The target is the phosphohistidine phosphatase SixA from Turneriella parva.

Target sequence: MAQKEKLIKTVFLVRHAKAEPQDVKKSDHERRLVDKGMRHAEKMASLVAGFRFPPEVICTSSAARAKETAAIFAEALKIKDSVEVADDLYSSSAQSYLQKIQKTGDETHAMMLVGHNPVLEDLLVMLTSRSPFHCKMPTCGIAIIHFHVTLWSEIRPATGILRSLLYPKLFLE

Starting minibinder: SEKRRQALAEMIEFFFGFLRRQKKQGNIDPDIVSAARKTIDKLAKLDPGAAAEYRAQLAEILS

This is the structural model for those sequences.
Amino acid sequence: MAQKEKLIKTVFLVRHAKAEPQDVKKSDHERRLVDKGMRHAEKMASLVAGFRFPPEVICTSSAARAKETAAIFAEALKIKDSVEVADDLYSSSAQSYLQKIQKTGDETHAMMLVGHNPVLEDLLVMLTSRSPFHCKMPTCGIAIIHFHVTLWSEIRPATGILRSLLYPKLFLE
Amino acid sequence: SEKRRQALAEMIEFFFGFLRRQKKQGNIDPDIVSAARKTIDKLAKLDPGAAAEYRAQLAEILS
Repeated sequence: MAQKEKLIKTVFLVRHAKAEPQDVKKSDHERRLVDKGMRHAEKMASLVAGFRFPPEVICTSSAARAKETAAIFAEALKIKDSVEVADDLYSSSAQSYLQKIQKTGDETHAMMLVGHNPVLEDLLVMLTSRSPFHCKMPTCGIAIIHFHVTLWSEIRPATGILRSLLYPKLFLE
Repeated sequence: SEKRRQALAEMIEFFFGFLRRQKKQGNIDPDIVSAARKTIDKLAKLDPGAAAEYRAQLAEILS
């Protein structure tokens, strides 16, 4: 009897939480989360940790704000040992993110990517649509995408089903 | 402790915000329901009365 989970791969796309403003005297790569961003990340991480099939691994951009966001999620998910930091996701294309998705180990059913706009919005569009459209992914927004494939390497553009786009309620007020 | 009780209650209210919005759209996400139920169960160990009230609210949202 085949289990449905073996036929569904889930990707969680997370835009890093709210960070310090840009400062000409400080590297963009080193900008860190602000307290509000940390609080939002903690709430969103608790939400995702309560899912029926939460992320099993996290791949994050090497930017400080992305790593800090990923660490908050990893703590809530109890997967601190399953976080990969990937420099090639910091100044990168949607194609580079897709390659990370496709290289996910096949024992994994759900994975999380933590990264940046506009590339995460471009990736969301690429994965879920044959045509371009505008979408907005706030800081600490989470797009949840299902793929009906046997292997992660089979994932192709426009084959994903966007199941949810979640974001902190306070952002909309 | 009181701090933990308050944190759990705030989290439940946060999840209910998502669920009430989804109800208006007709697309309640069962994973958010799962997260809410688990958090209410944790609260029940500290404040059974408040947890019962949240369960009633959740039932109203899902009706």

Every structure and outcome here comes from computational prediction, and none from an assay.

## Variant 1: F14M/D31Q

In the binder's first helix, F14 rests against the target's K43, M44 and P168. In the second, D31 lies against the target's F51 and holds R52 by a salt bridge and a backbone hydrogen bond. Set against the starting design, F14M/D31Q is predicted to bind far worse.

The model finds no convincing placement for it. Glutamine cannot keep the salt bridge, but the pair does not tell us which substitution is responsible. The starting design remains the incumbent, the best so far.

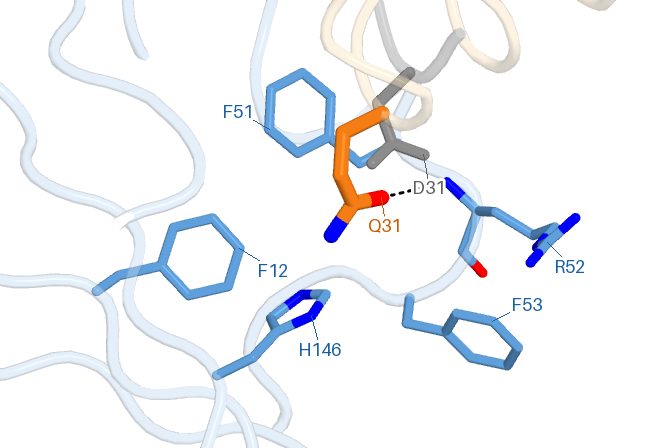
D31Q near the target's F51, R52 and F53, with the old side chain in gray, the new one in orange and target residues in blue. Dashes in these pictures mark polar contacts in a single prediction; the discussion ignores those that don't recur across predictions.

## Variant 2: F18L

F18, in the first helix, sits among the target's M44, L47, L166 and Y167. The predicted effect of F18L is to destabilize the complex.

Leucine contacts only the target's F171. The binder's R21 gains a hydrogen bond to the backbone of target L170, but its F14 and F15 lose contacts. The smaller side chain probably covers this hydrophobic surface less well than the ring, and F18 stays.

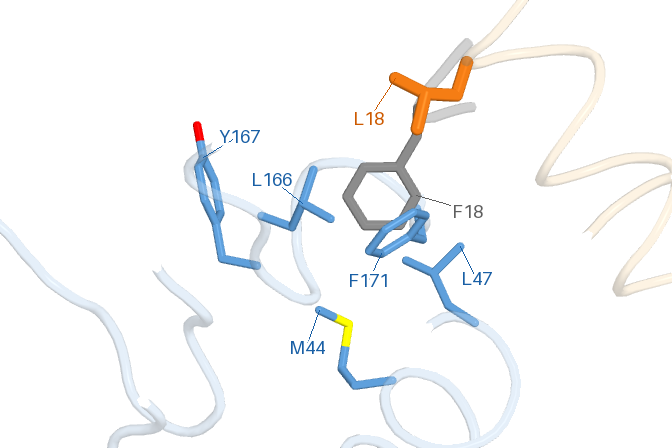
F18L with the target's M44, L47, L166, Y167 and F171.

## Variant 3: M11G/G17Q

Both positions are in the first helix, where M11 touches the target's K43 and S46 and G17 has no consistent partner. With M11G/G17Q, predicted binding should stay about the same.

Glycine gives up the methionine's contacts, glutamine reaches the target's F171, and the binder's F18 loses target Y167. Gains and losses may cancel, or each may be small. Neither substitution is kept.

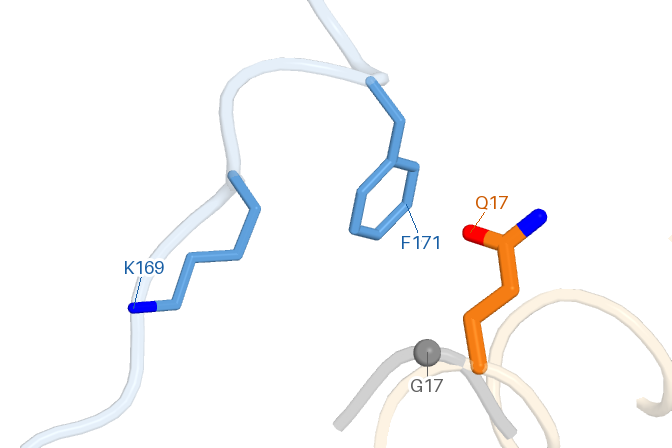
G17Q beside the target's K169 and F171.

## Variant 4: Q22N

Q22, further along the first helix, only grazes the target's L166. Compared with the incumbent, Q22N is predicted to be the inferior binder.

The shorter amide makes no lasting contact, and the binder's F18 comes away from the target's M44, L47 and Y167. Asparagine is less at home in a helix than glutamine, so the cost may be indirect, through the seating of this helix. Q22 is retained.

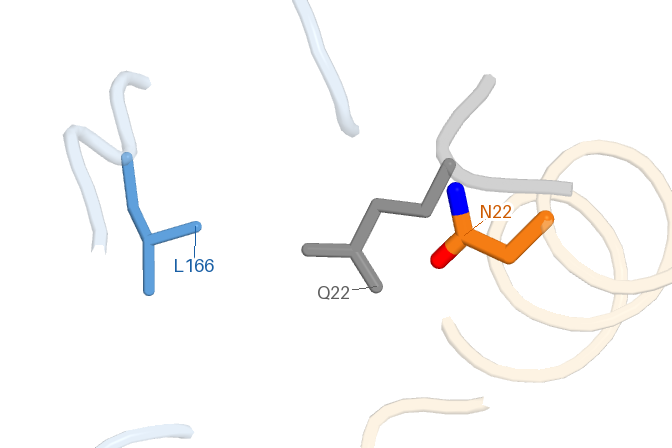
Q22N next to the target's L166.

## Variant 5: F14M

Here F14, which lies against the target's K43, M44 and P168, is replaced on its own. F14M is computed to stabilize the complex.

Methionine keeps K43 and picks up F171 and L172 in the target's C-terminal tail. The binder's R21 and K38 gain hydrogen bonds to the backbones of target L170 and F51, respectively, while its F15 loses target S46 and its F18 loses target M44 and L47. A flexible hydrophobic chain may accommodate the tail better than a rigid ring. This becomes the incumbent, and it points to D31Q as the liability in the first variant.

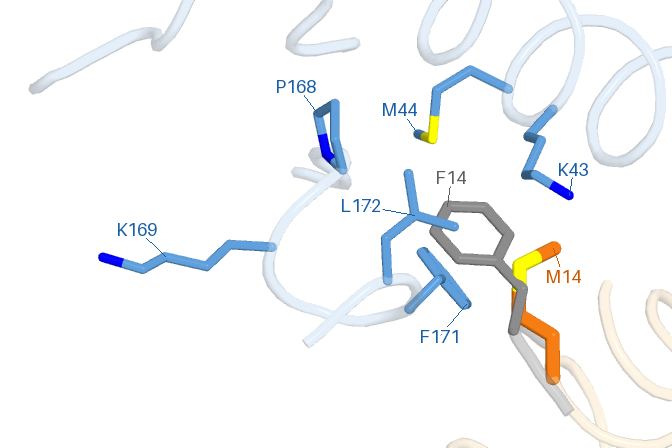
F14M among the target's K43, M44, P168, F171 and L172.

## Variant 6: D31E/I32L

D31 engages the target's F51 and R52, and its neighbor I32 contacts the target's L47 and F171. When D31E/I32L is applied, binding is expected to weaken sharply.

No reliable complex emerges, although both the charge and the hydrophobic character are conserved. Side-chain length or branching seems to matter here, but the two effects cannot be separated. The F14M design stands.

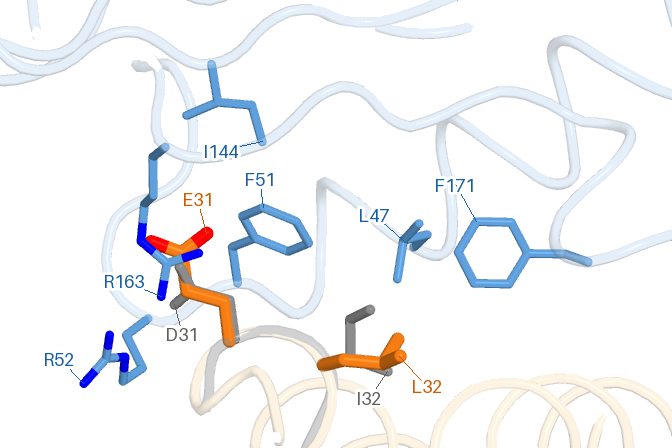
D31E/I32L laid onto the incumbent's pose, with the target's L47, F51, R52, R163 and F171.

## Variant 7: A35D/K38R

In the second helix, A35 sits against the target's L47 and G50, with a backbone-to-backbone hydrogen bond to G50. K38 also touches G50 and hydrogen-bonds to the backbone of target F51. Against the incumbent, A35D/K38R shows far inferior predicted binding.

Its position on the target is left uncertain. Where backbones come this close, there is probably little room or solvent for a carboxylate, though the arginine could also contribute. Both are dropped.

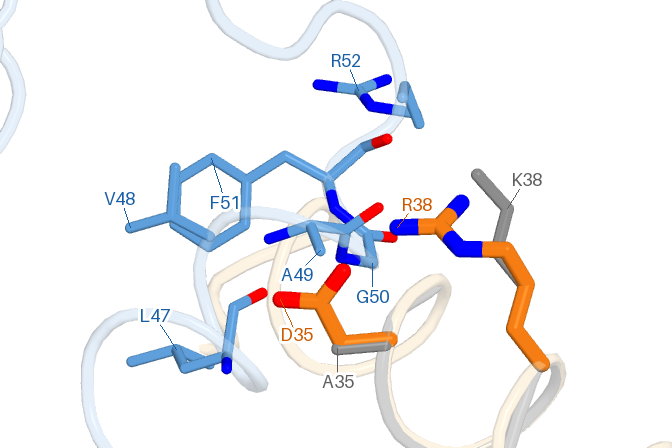
A35D/K38R overlaid on the incumbent's pose, beside target residues L47 through R52.

## Variant 8: D31N

This substitution neutralizes D31, the partner of the target's F51 and R52, while nearly preserving its shape. The computed result of D31N is a severely destabilized complex.

The model can no longer place the binder with any assurance. Since nothing else changes, this is good evidence that the carboxylate matters, most likely through its salt bridge to R52. The aspartate stays.

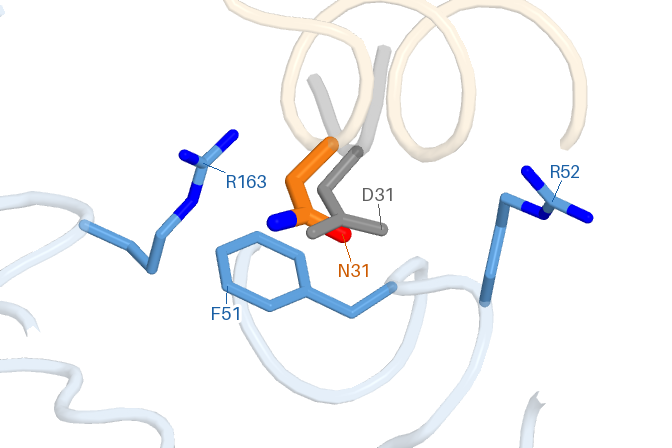
D31N with the target's F51, R52 and R163.

## Variant 9: S34G/K38L

S34 and K38, a turn apart on the second helix, hydrogen-bond to the backbones of the target's G50 and F51, respectively. With S34G/K38L, the modelled interaction should become much weaker.

There is no dependable binding mode to inspect. Neither new side chain can donate a hydrogen bond, and glycine may also loosen the helix, so several explanations remain open. The incumbent is unchanged.

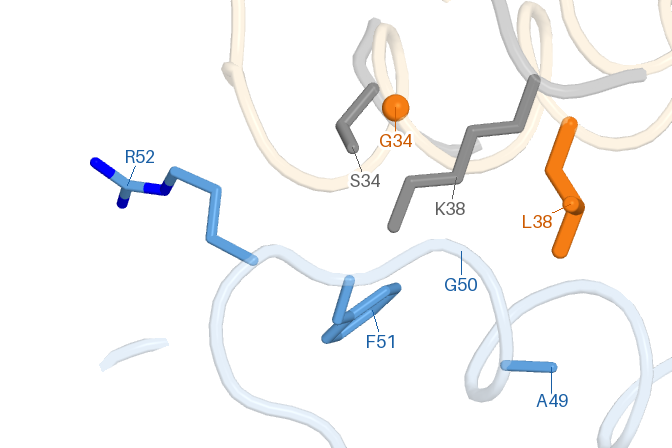
S34G/K38L near the target's A49, G50, F51 and R52.

## Variant 10: F18L/S34L

In the incumbent, F18 lies against the target's L170 and F171, and S34 bonds to the backbone of target G50. The F18L/S34L variant is predicted to bind far less well.

It does not settle into a credible complex. F18L was already unfavorable in the starting design, and a leucine at 34 plausibly adds to the cost by putting nonpolar bulk where a hydroxyl met the backbone. Neither is carried forward.

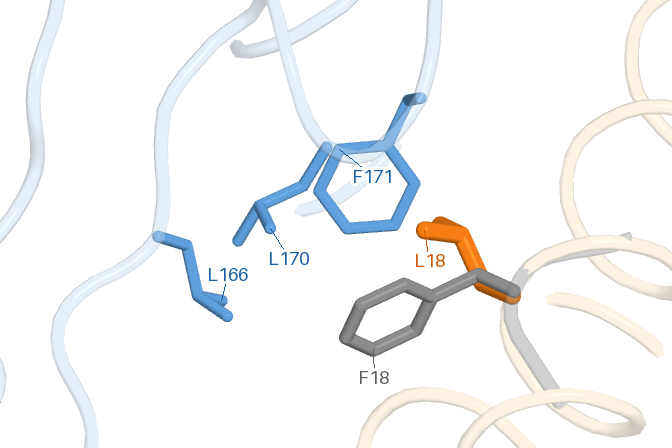
F18L superposed on the incumbent's pose, with the target's L166, L170 and F171.

## Variant 11: A35W/K38H

A35 is tucked against the target's L47 and G50, while K38 reaches the target's G50 and F51. A35W/K38H is predicted to destabilize the complex greatly.

The model offers no trustworthy arrangement. An indole in the space of a methyl group would be expected to push the helix away, and histidine lacks lysine's reach, but their separate costs are unknown. The incumbent holds.

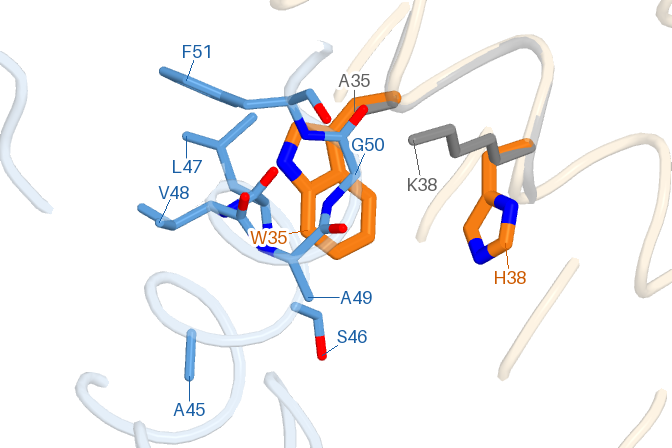
A35W/K38H placed on the incumbent's pose, alongside target residues A45 through F51.

## Variant 12: D29E

D29, in the loop between the binder's first two helices, hydrogen-bonds to the target's S164. When D29E is applied, predicted binding should weaken.

Glutamate only brushes the target's R163 and S164. The charge is the same, so the extra methylene probably carries the carboxylate out of good hydrogen-bonding position. D29 is kept.

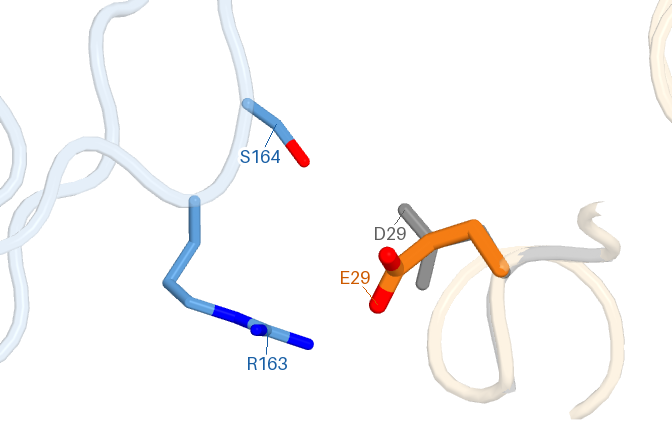
D29E near the target's R163 and S164.

## Variant 13: M11S/D31E

M11 now touches just the target's S46, and D31 still holds the target's F51 and R52. Beside the incumbent, M11S/D31E is a far poorer binder in the prediction.

The docking is too uncertain to interpret. D31E is not isolated, but both variants carrying it fare very badly, whereas an earlier pair that removed the M11 side chain was tolerated. Position 31 therefore seems to need aspartate's length as well as its charge. The variant is set aside.

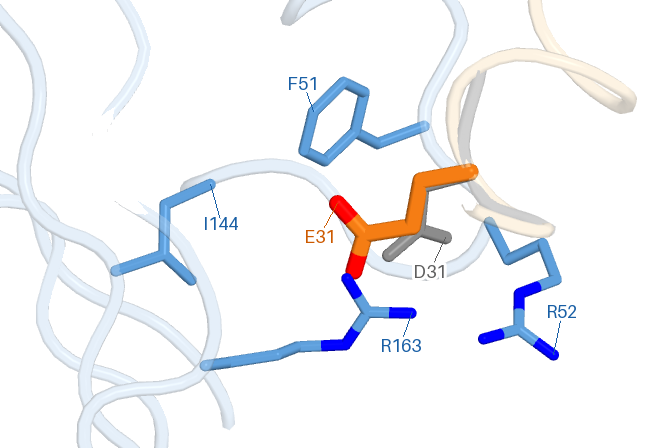
D31E laid onto the incumbent's pose, with the target's F51, R52, I144 and R163.

## Variant 14: I32F

I32, early in the second helix, fits against the target's L47 and F171. The modelled consequence of I32F is a less stable complex.

The ring keeps L47 but contacts L166 in place of F171, and the binder's R21 loses its hydrogen bond to the backbone of target L170. The added bulk may displace the target's tail. Isoleucine stays.

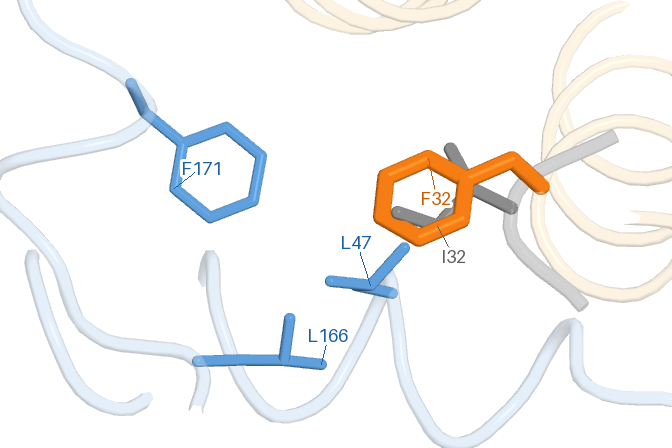
I32F among the target's L47, L166 and F171.

## Variant 15: F18M/I32A

F18 and I32 approach the target's F171 from different helices, with F18 also touching target L170 and I32 target L47. With F18M/I32A, binding is expected to weaken.

Methionine contacts L47 and F171, but alanine no longer reliably reaches the target. Together they probably leave this hydrophobic patch underfilled, and both are discarded.

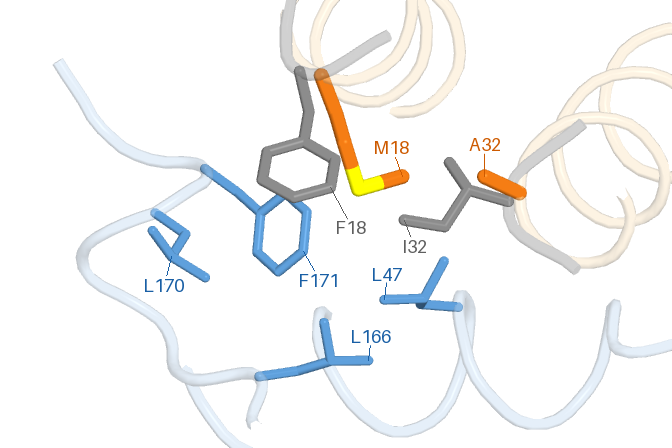
F18M/I32A with the target's L47, L166, L170 and F171.

## Variant 16: F18I/R21Y

F18 leans on the target's L170 and F171, and R21, one turn along, hydrogen-bonds to the L170 backbone. Relative to the incumbent, the predicted binding of F18I/R21Y is far inferior.

No well-defined complex is obtained. Isoleucine is another aliphatic replacement for the ring, and tyrosine exchanges a flexible cation for a stiff aromatic group. Either or both could upset the fit against the tail, and neither is adopted.

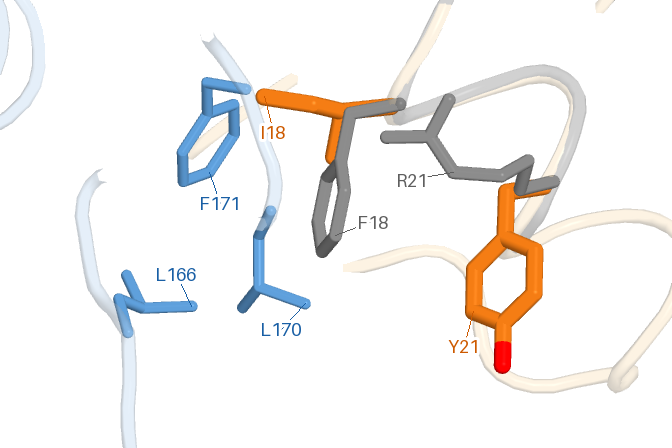
F18I/R21Y overlaid on the incumbent's pose, near the target's L166, L170 and F171.

## Variant 17: S34N

S34, with its hydrogen bond to the backbone of target G50, is now changed alone. S34N is computed to destabilize the complex severely.

The binder's placement becomes unreliable even though asparagine can donate hydrogen bonds. Taken with the glycine and leucine variants, this suggests that the site needs a donor with serine's small size and short reach. S34 remains.

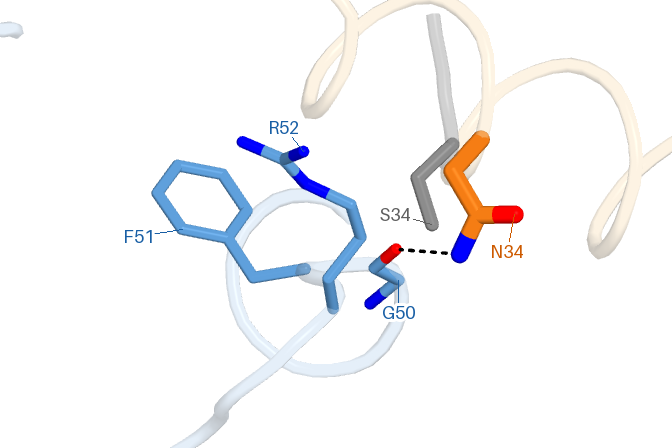
S34N beside the target's G50, F51 and R52.

## Variant 18: Q6R/M11L

Both residues belong to the first helix, where Q6 has no persistent target contact and M11 touches the target's S46. When Q6R/M11L is applied, predicted binding should strengthen greatly.

Leucine still touches S46 and arginine finds no regular partner, so the contacts do not explain the gain. Leucine's lower flexibility might help, as might arginine's effect on the helix or overall charge, but neither can be credited separately. The pair joins F14M in the new incumbent.

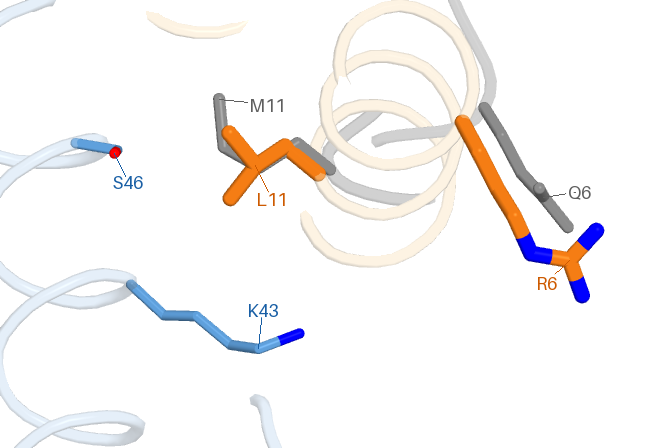
Q6R/M11L, with the target's K43 and S46.

## Variant 19: F16L/R21K

In this incumbent's first helix, F16 makes no sustained contact with the target, and R21 only skims the target's L170. Set against it, F16L/R21K is predicted to be the superior binder.

Leucine likewise stays off the target, and lysine only skims L170. The new contact is elsewhere, a salt bridge from the binder's D31 to the target's R163. The substitutions may subtly adjust how the helices sit, though their individual roles are unresolved. Both are kept.

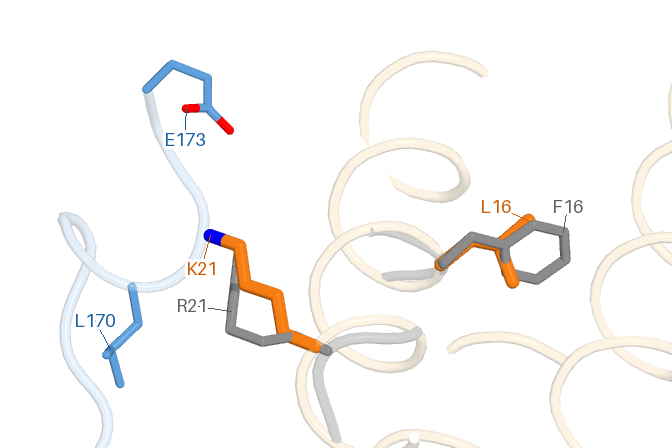
F16L/R21K, with the target's L170 and E173.

## What the target asks of a binder

The best design overall carries Q6R/M11L/F14M/F16L/R21K. It is predicted to bind far better than the starting design, with a confidently modelled interface.

Final sequence: SEKRRRALAELIEMFLGFLRKQKKQGNIDPDIVSAARKTIDKLAKLDPGAAAEYRAQLAEILS

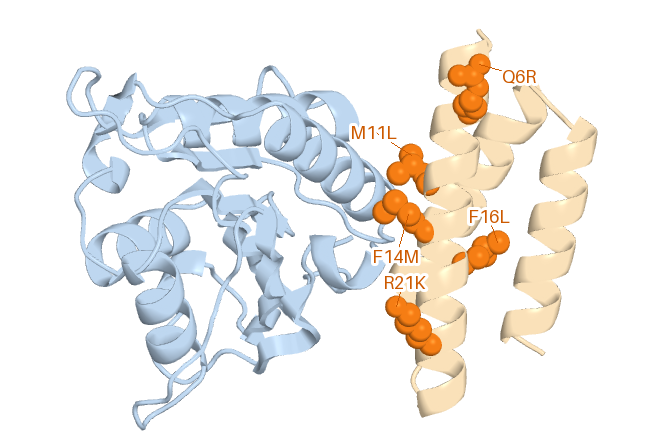
The final complex, with the target in pale blue, the binder in pale orange and side chains that differ from the start as orange spheres.

The predictions favor a hydrophobic face against the target's L47 and its tail, L170 to L172. On the binder, this means a flexible methionine at 14, an aromatic ring at 18 and isoleucine at 32, with F15 also meeting target L47. Leucine at 11 lies against the target's K43 and S46, although its predicted benefit is seen only together with Q6R.

They also favor short acidic side chains facing the target's arginines. In the final model, the binder's D31 pairs with R52 and R163 and its D29 with R163, while its P30 rests against R52. The second helix should run close to the target's G50 and F51, with serine at 34, alanine at 35 and lysine at 38. The case for the last two is less direct, since they are only ever changed in pairs.

The changes the predictions argue against are neutralizing D31, lengthening either aspartate, shortening Q22, making position 18 aliphatic, resizing I32 and crowding the approach to the target's G50. Every variant that alters the second helix is predicted to bind less well, and all the computed gains come from the first.